# Shaping an antibody Fv against a DUF1330 protein

The target is a DUF1330 domain-containing protein from Alphaproteobacteria.

Target sequence: MKGYWVCIYEKIHNEEKLKDYALKAKPAVEKFSGKFIIRGGKNRTNDGINSPRTVVVEFPDYNTAIECYDSKDYKEAHNILIGHAERHHQIVEGS

Starting Fv, numbered sequentially along each chain: VH: QVQLVQSGAEVKKPGASVKVSCKAFGYTFTNHGIHWVRQAPGQGLEWVGWIKRHKGKTNYAQKFQGRVTMTRDTSISTAYMELSRLRSDDTAVYYCARDSNRGYAMDIWGQGTMVTVSS VL: DIQMTQSPSSVSASVGDRVTIACRASESIGTVLNWYQQRPGKAPQLLIYAAEVLQSGVPSRFSGSGSGTDFTLTINSLQPEDFATYYCQQSYDDPYTFGGGTKLEIK

Modelled complex:
Amino acid sequence: MKGYWVCIYEKIHNEEKLKDYALKAKPAVEKFSGKFIIRGGKNRTNDGINSPRTVVVEFPDYNTAIECYDSKDYKEAHNILIGHAERHHQIVEGS
Amino acid sequence: QVQLVQSGAEVKKPGASVKVSCKAFGYTFTNHGIHWVRQAPGQGLEWVGWIKRHKGKTNYAQKFQGRVTMTRDTSISTAYMELSRLRSDDTAVYYCARDSNRGYAMDIWGQGTMVTVSS
Amino acid sequence: DIQMTQSPSSVSASVGDRVTIACRASESIGTVLNWYQQRPGKAPQLLIYAAEVLQSGVPSRFSGSGSGTDFTLTINSLQPEDFATYYCQQSYDDPYTFGGGTKLEIK
């Protein structure tokens, strides 16, 4: 069973910080064999709070998705974004 | 109300063990790791280790490796730290603290548990 | 292990003063640096995370800055409740480590 990062942004306060985060986050994710299957594509919010951006990353399994989030490289990238965007970030096991 | 409540003070002799409990209230216990931090009288803060939200995996500071065990019982939202082969320089206040996840910080702290080791 | 060095170890100041506390990491930690306040006889409380982001409920007179190895906590216009000990802490790599603390005393 695959593991997934599901990340739905509510608000982006600083686009330059998001860009900087995304640049560092990509290699951090790829070190754990993560694959971006959705990365800010065109979207429509049908219910709930409007979202400007959705990101989904697929990992080999749930454990790997967890270890990536807790990794040194991802912590360094993630801290660039903290305080500059609001998002729901969830790690979910696939079916 | 989000809070962590720790067990009461302990007095132990050298060579004994102590087990401190930390009960969580007001949040989903399994969504956050628990850190343990100690402070000897008049001294600074020292990280002992943590039990992670994922499968209760643990990491300990090298200084405590082999003497500390961190566990949890998710059915009662309680974390535990057991320190064995106590010596006088283990006398300290032991805090539990919740891992914040998004900031990698310790955002909620227990009140502390005084552990006194004396002969 | 990543060593965290705070300076000064103590400082005396008056209400209304501006105080700056430094924290240096022995290797780069990006911005994965937190600040805690500990009042006498109390548990520590989180002030700042990610080097610069204020925890909810923390007054705006507190600010943090820095990245890499050098970090600063600044308190503008000290209030009586700010006299406490302040700790920096890195959460970049295991084991997590604290600075030695800076005791802020009333002059």

All structures and binding outcomes here are computed predictions, untested by experiment.

## The VL loops and the target helix

We begin with VL Thr31Phe, in CDR-L1, and predicted affinity is essentially unchanged. Thr31 hydrogen-bonds to target Asn79 through its backbone, whereas the phenylalanine lies against target Asn79 and Ile80. Across the interface, VH Tyr104 trades its hydrogen bonds with target Tyr69 and His78 for one with Asp70. Gains and losses may simply cancel, and the starting design remains our incumbent, the best design so far.

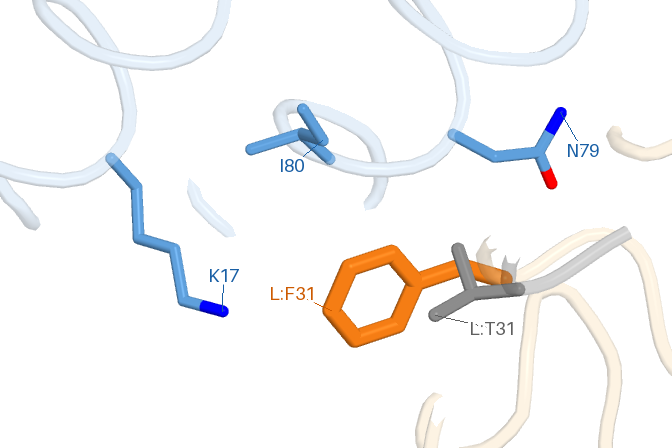
VL Thr31Phe near target Asn79 and Ile80, with the old side chain gray, the new one orange and target residues blue. In every panel, a dashed line is a polar contact in that particular model; a bond that most other predictions lack is treated as absent in the text.

Step two, VL Ala50Ile/Tyr92Thr/Asp93Tyr, scores far below the incumbent. Beforehand, the small Ala50 fits against target Asn79 and Ile82, Tyr92 covers target Lys72 and Glu76, and Asp93 forms a salt bridge with that lysine. The variant cannot be placed reliably, so crowding, the missing ring and the lost charge are all only possible causes.

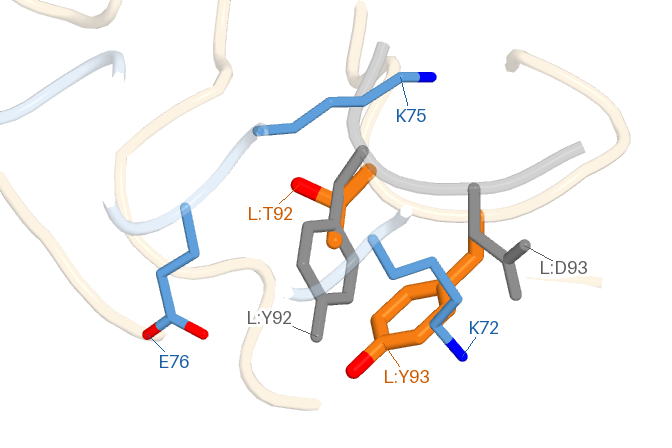
VL Tyr92Thr/Asp93Tyr, laid onto the earlier design's pose, with target Lys72, Lys75 and Glu76.

With VL Ala50Asn/Tyr92Lys, the predicted effect is strongly negative. Again we have no trustworthy complex to inspect. Judging from the incumbent, a polar amide would arrive beside target Ile82 and a positive charge beside target Lys72. Either could be unwelcome, even with VL Asp93 left intact.

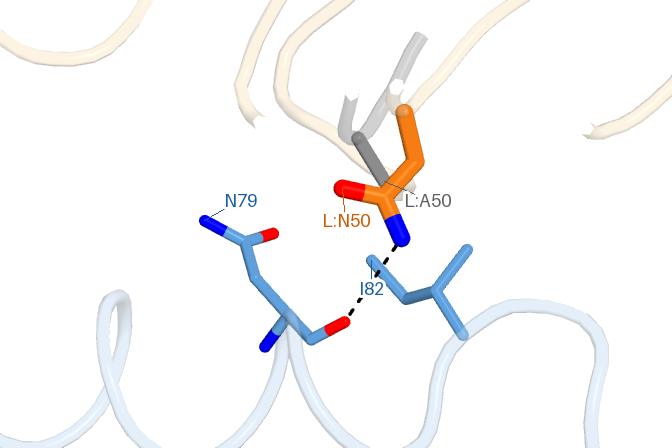
VL Ala50Asn beside target Asn79 and Ile82.

## CDR-H3 and the surrounding loops

Step four is VH Arg102Met, in CDR-H3, and it is predicted to improve binding. The arginine only grazes target Tyr69, His78 and Ile82, while methionine settles against Ile82. A flexible, uncharged chain plausibly suits this hydrophobic spot better. VH Tyr104 also switches its hydrogen bonding to target Asp70, but it does that in step one without net benefit. We carry Met102 forward.

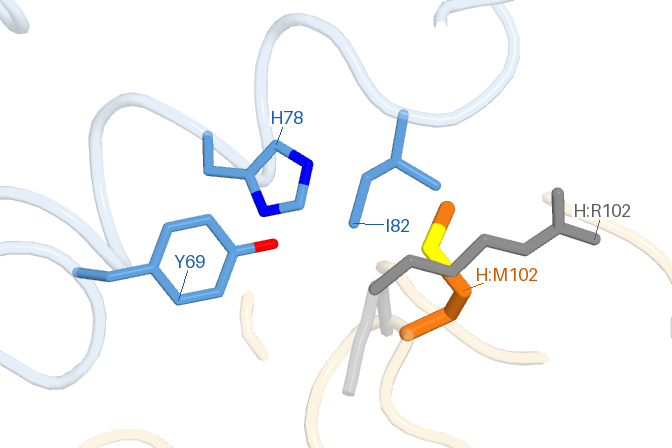
VH Arg102Met with target Tyr69, His78 and Ile82.

Next comes VL Val32Phe, which is expected to give a weaker binder. Valine rests on target Lys75 and Asn79, and the ring extends that reach to Glu76, while VL Thr31 and Tyr92 gain hydrogen bonds. But VL Asp93 loses its close fit with target Lys72, and VH Tyr104 its bond to target Asp70. The extra bulk may shift its neighbours, and we keep valine.

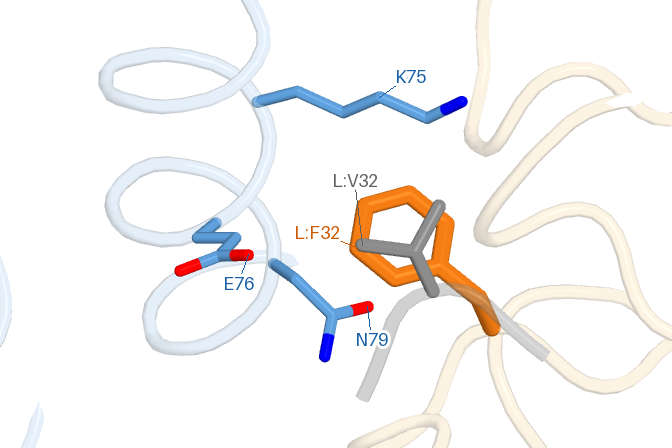
VL Val32Phe with target Lys75, Glu76 and Asn79.

Step six pairs VH Tyr104Gly with VL Tyr92Trp, and predicted affinity is lower. Glycine gives up the tyrosine's hydrogen bond to target Asp70 and its contact with Lys75, offering nothing lasting in return. Tryptophan touches target Glu76 as well as Lys72. The emptied CDR-H3 position is a reasonable suspect, although the pair does not isolate it.

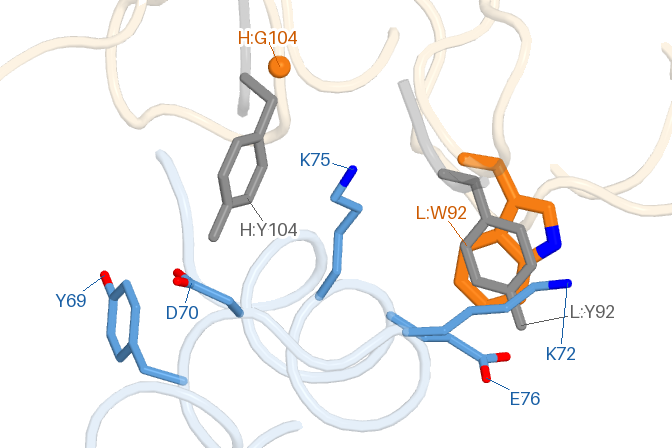
VL Tyr92Trp and VH Tyr104Gly among target Asp70, Lys72, Lys75 and Glu76.

Now take VH Lys55Ser with VL Gly30Ser/Asp93Tyr, a combination predicted to impair binding severely. In the incumbent, Lys55 and Gly30 merely brush target Asn63 and Glu76, respectively, while Asp93 pairs with target Lys72. No dependable binding mode emerges for the variant. Losing that salt bridge is a plausible cause, shared with step two, but other edits accompany it both times.

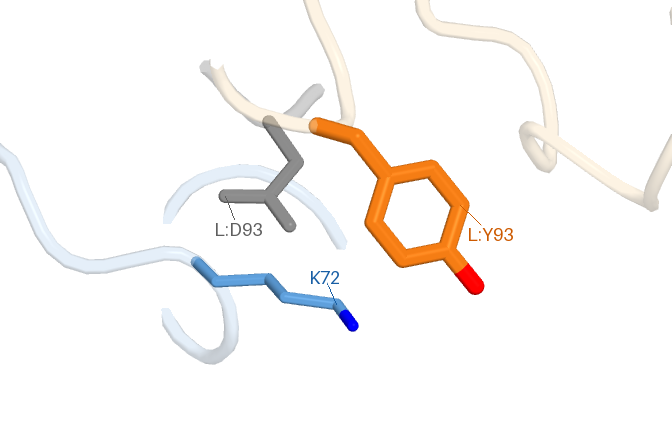
VL Asp93Tyr beside target Lys72.

In step eight, VH Met102Trp scores below the incumbent. Methionine's contact with target Ile82 gives way to a glancing approach to Tyr69, His78 and Ile82, and VH Tyr104 turns from target Asp70 to His78. Hydrophobicity alone seems insufficient here: a broad, rigid ring may be unable to settle where a slender chain can.

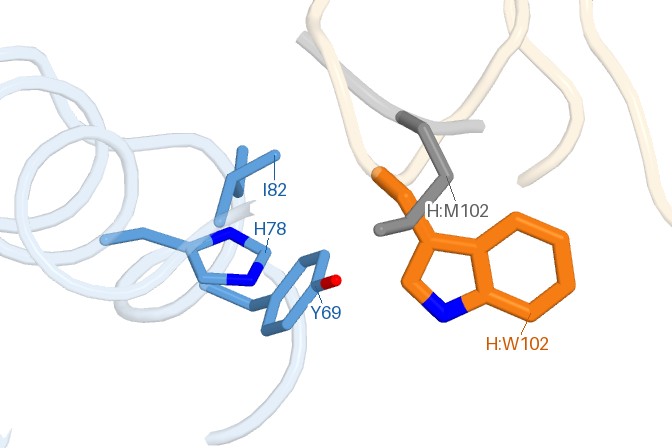
VH Met102Trp with target Tyr69, His78 and Ile82.

For VL Tyr96Leu, in CDR-L3, the predicted effect is negative. Tyrosine hydrogen-bonds to target Lys75, whereas leucine has no hydroxyl and makes no persistent contact with the target. The bond from VH Tyr104 to target Asp70 goes too. Those polar losses probably account for the result in this background.

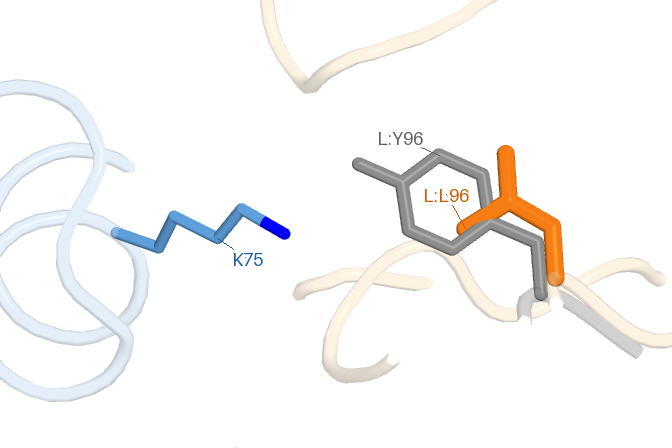
VL Tyr96Leu near target Lys75.

Step ten, VL Gly30Asn, lowers predicted affinity. Glycine hardly reaches target Glu76, while asparagine leans on it and hydrogen-bonds to its backbone. VL Tyr92 gains a bond to that glutamate as well. Yet VL Asp93 sits less snugly on target Lys72, and VH Tyr104 lets go of target Asp70. As in step five, a larger CDR-L1 residue seems to buy local contact at a cost elsewhere.

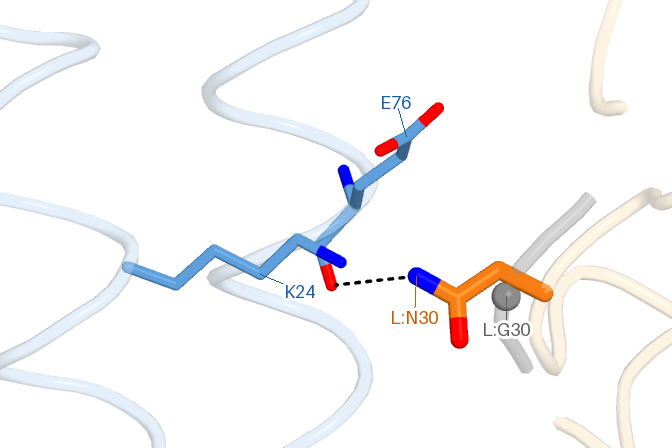
VL Gly30Asn with target Lys24 and Glu76.

We turn to VH Lys55Arg/Asn101Asp with VL Ser91Gly, expected to be a much weaker binder. In the incumbent, Lys55 and Asn101 lie at the fringe of target Asn63 and Tyr69, and the Ser91 backbone bonds to target Lys75. The variant's placement is too uncertain to explain the drop. A new charge in CDR-H3 or a looser CDR-L3 might contribute.

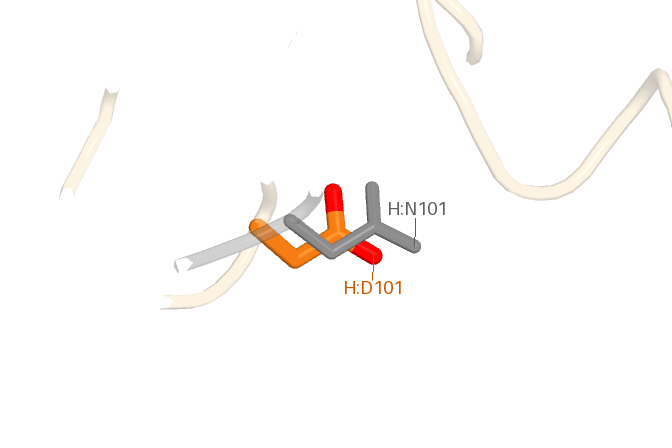
VH Asn101Asp, with no target residue close enough to be drawn.

Step twelve, VH Asn101Ser, is predicted to impair binding. Where asparagine only skims target Tyr69, serine bonds to it through its own backbone, and VH Tyr104 exchanges target Asp70 for Tyr69 and His78. However, VH Met102 comes away from target Ile82. That hydrophobic contact may be worth more than the added hydrogen bonds. The incumbent still carries only VH Arg102Met.

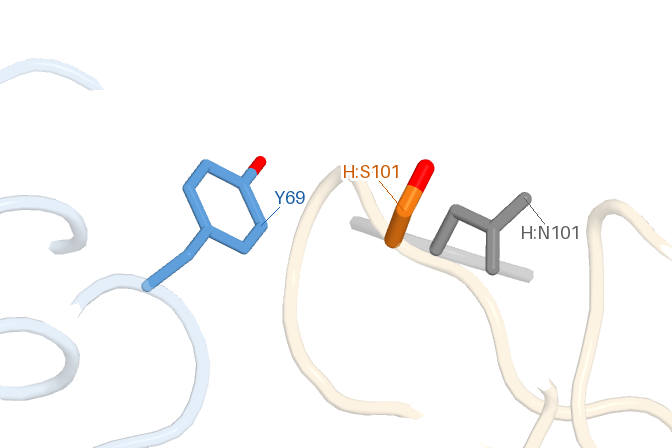
VH Asn101Ser beside target Tyr69.

## CDR-H2, CDR-L2 and the loops between them

Step thirteen combines VH His54Asn/Tyr104Asn with VL Tyr96Leu, and predicted affinity is much higher. Asn54, in CDR-H2, keeps histidine's contact with target Ile66 but hydrogen-bonds to Glu67 instead of Asn63. Asn104 gives up target Asp70 and hydrogen-bonds to Lys75, which the tyrosine only rested against. Leu96 again loses the bond to that lysine.

Now look at the neighbours. VH Arg53 gains a salt bridge with target Asp70, VH Lys55 meets target Asn63, and the VH Asn101 backbone bonds to target Tyr69. Smaller side chains may let VH sit closer to the helix. Since Tyr96Leu alone is unfavourable, the VH edits are the likelier contributors, though we cannot separate them. All three enter the incumbent.

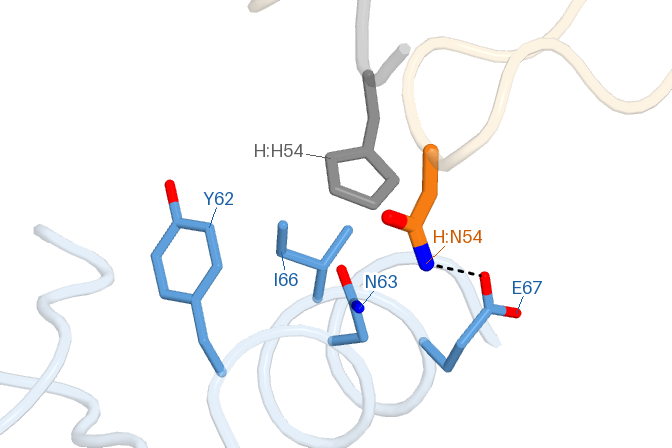
VH His54Asn with target Tyr62, Asn63, Ile66 and Glu67.

From there, VH Asn54His/Asn101Asp scores far below the incumbent. Histidine still touches target Ile66 but lacks the bond to Glu67, and aspartate loses the backbone bond to target Tyr69. VH Lys55 and Met102 also slip off target Asn63 and His78, respectively. Both loops appear less well seated, and either edit could be responsible.

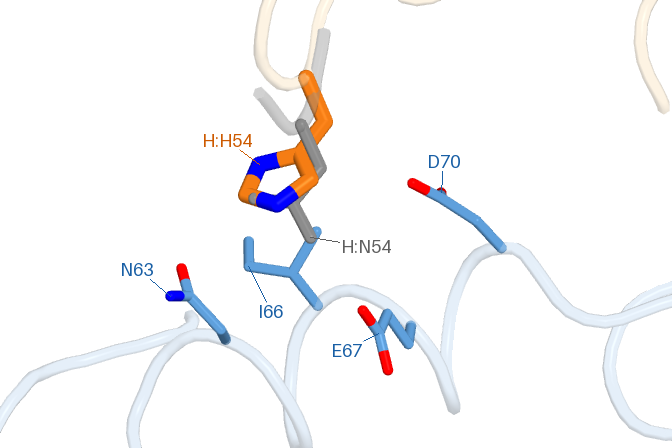
VH Asn54His with target Asn63, Ile66, Glu67 and Asp70.

Step fifteen is VL Glu52Phe/Leu96Tyr, expected to be a stronger binder. In CDR-L2, glutamate's hydrogen bond to target His84 is replaced by a ring lying across Gly83 and His84. Glycine leaves its backbone exposed, which may suit a flat aromatic face. The restored Tyr96 only just reaches target Lys75, so the contacts point toward Phe52 without proving its role. We keep both edits.

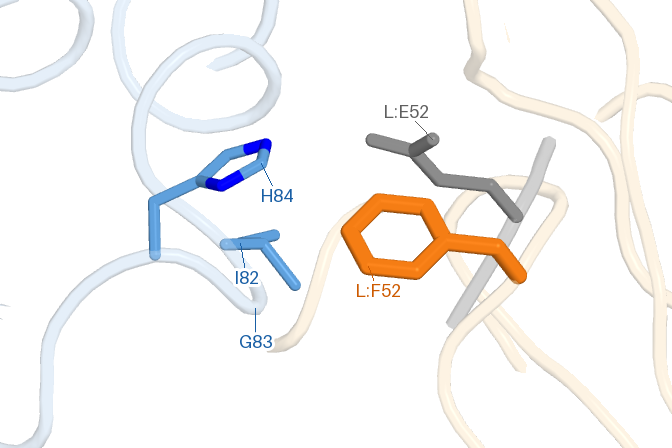
VL Glu52Phe beside target Ile82, Gly83 and His84.

With VH Asn54His/Asn101Asp/Met102Glu, predicted affinity is far lower. Histidine touches target Asn63 and Ile66 but forfeits asparagine's hydrogen bonds to Glu67 and the Asn63 backbone. Asp101 again loses the bond to target Tyr69, and VH Arg53 leaves target Ile66. Glu102 still meets target Ile82, though it brings a charge to a nonpolar surface. Step fourteen suggests the first two edits could explain much of this drop.

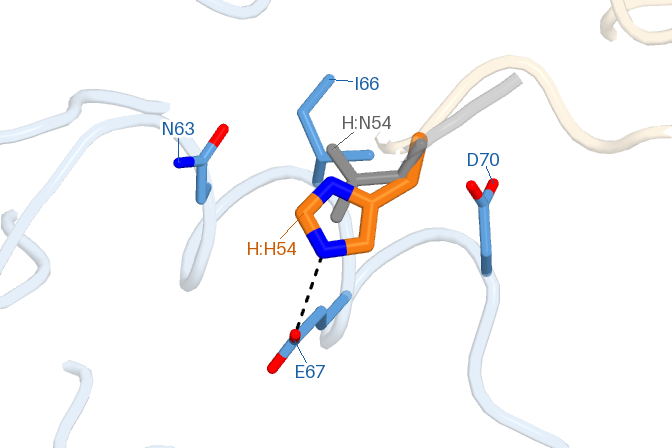
VH Asn54His near target Asn63, Ile66, Glu67 and Asp70.

In step seventeen, VL Val32His/Ser91Glu/Tyr96Gln has a negative predicted effect. Histidine preserves valine's contact with target Asn79, but neither Glu91 nor Gln96 holds on to the target. The Ser91 backbone bond to target Lys75 disappears, and the VL Tyr92 backbone switches from that lysine to Lys72. An acid near a lysine does not guarantee a salt bridge, and here the loop's shape probably matters more.

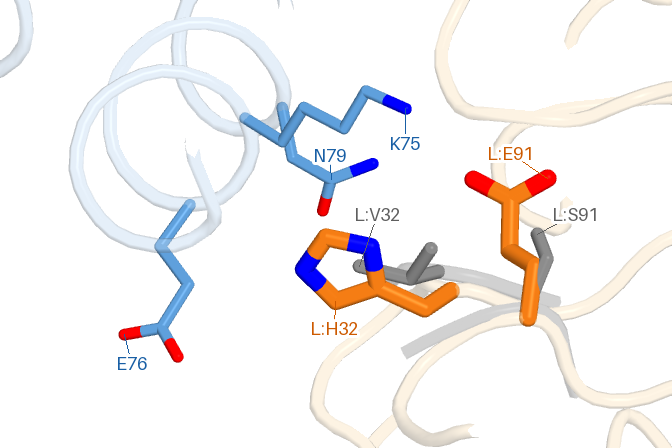
VL Val32His/Ser91Glu with target Lys75, Glu76 and Asn79.

Step eighteen joins VH Asn54Gln to VL Phe52Tyr and scores below the incumbent. Glutamine, longer by a methylene, still touches target Ile66 and Glu67 and bonds to Asn63, but loses the hydrogen bond to Glu67. Tyrosine keeps the ring contacts and adds bonds to target His84 and the Ile82 backbone. The amide's reach may be the problem, or the cost of taking a hydroxyl out of water; the contacts do not decide.

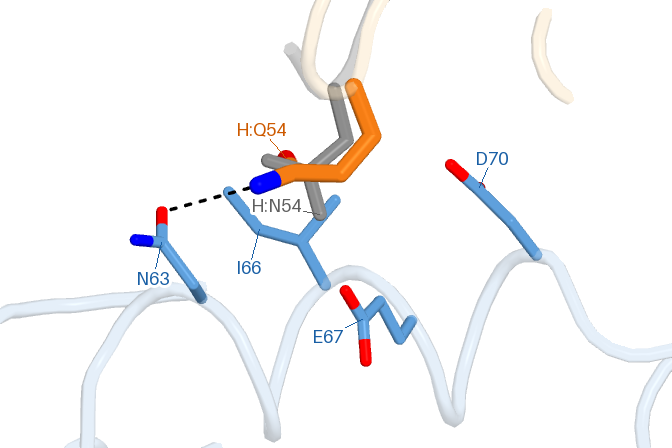
VH Asn54Gln with target Asn63, Ile66, Glu67 and Asp70.

## The interface as a whole

The best design overall comes from step fifteen and scores far above the start. It carries VH His54Asn/Arg102Met/Tyr104Asn and VL Glu52Phe, with VL Tyr96 back in place.

Its sequence: VH: QVQLVQSGAEVKKPGASVKVSCKAFGYTFTNHGIHWVRQAPGQGLEWVGWIKRNKGKTNYAQKFQGRVTMTRDTSISTAYMELSRLRSDDTAVYYCARDSNMGNAMDIWGQGTMVTVSS VL: DIQMTQSPSSVSASVGDRVTIACRASESIGTVLNWYQQRPGKAPQLLIYAAFVLQSGVPSRFSGSGSGTDFTLTINSLQPEDFATYYCQQSYDDPYTFGGGTKLEIK

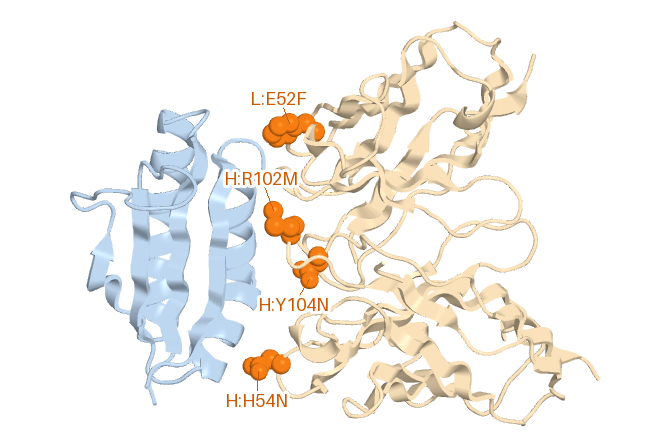
The whole final complex, with the target pale blue, the binder pale orange and side chains that differ from the start as orange spheres.

So what does this target want? Along its helical stretch from Asn63 to Asp70, the predictions favour well-placed polar groups: a short amide at VH 54 for target Asn63 and Glu67, a positive VH Arg53 for target Asp70, and VH Asn101, whose backbone meets target Tyr69. Target Lys75 takes hydrogen bonds from a compact VH Asn104 and the backbone of VL Ser91 and Tyr92. Beside it, the favoured partners for target Lys72 and Glu76 are a tyrosine ring at VL 92 and, for the lysine, an acid at VL 93.

Around target Ile82, the preference turns hydrophobic: a flexible methionine at VH 102, together with VL Tyr49, Ala50 and Val53, and a phenylalanine at VL 52 over target Gly83 and His84.

The predictions argue against arginine or tryptophan at VH 102, serine at VH 101, and added bulk at VL 30 or 32. On the less direct evidence of combined edits, they also discourage histidine at VH 54, aspartate at VH 101, enlarging VL Ala50 and removing the charge of VL Asp93. Throughout, they favour judging each new contact together with what it displaces.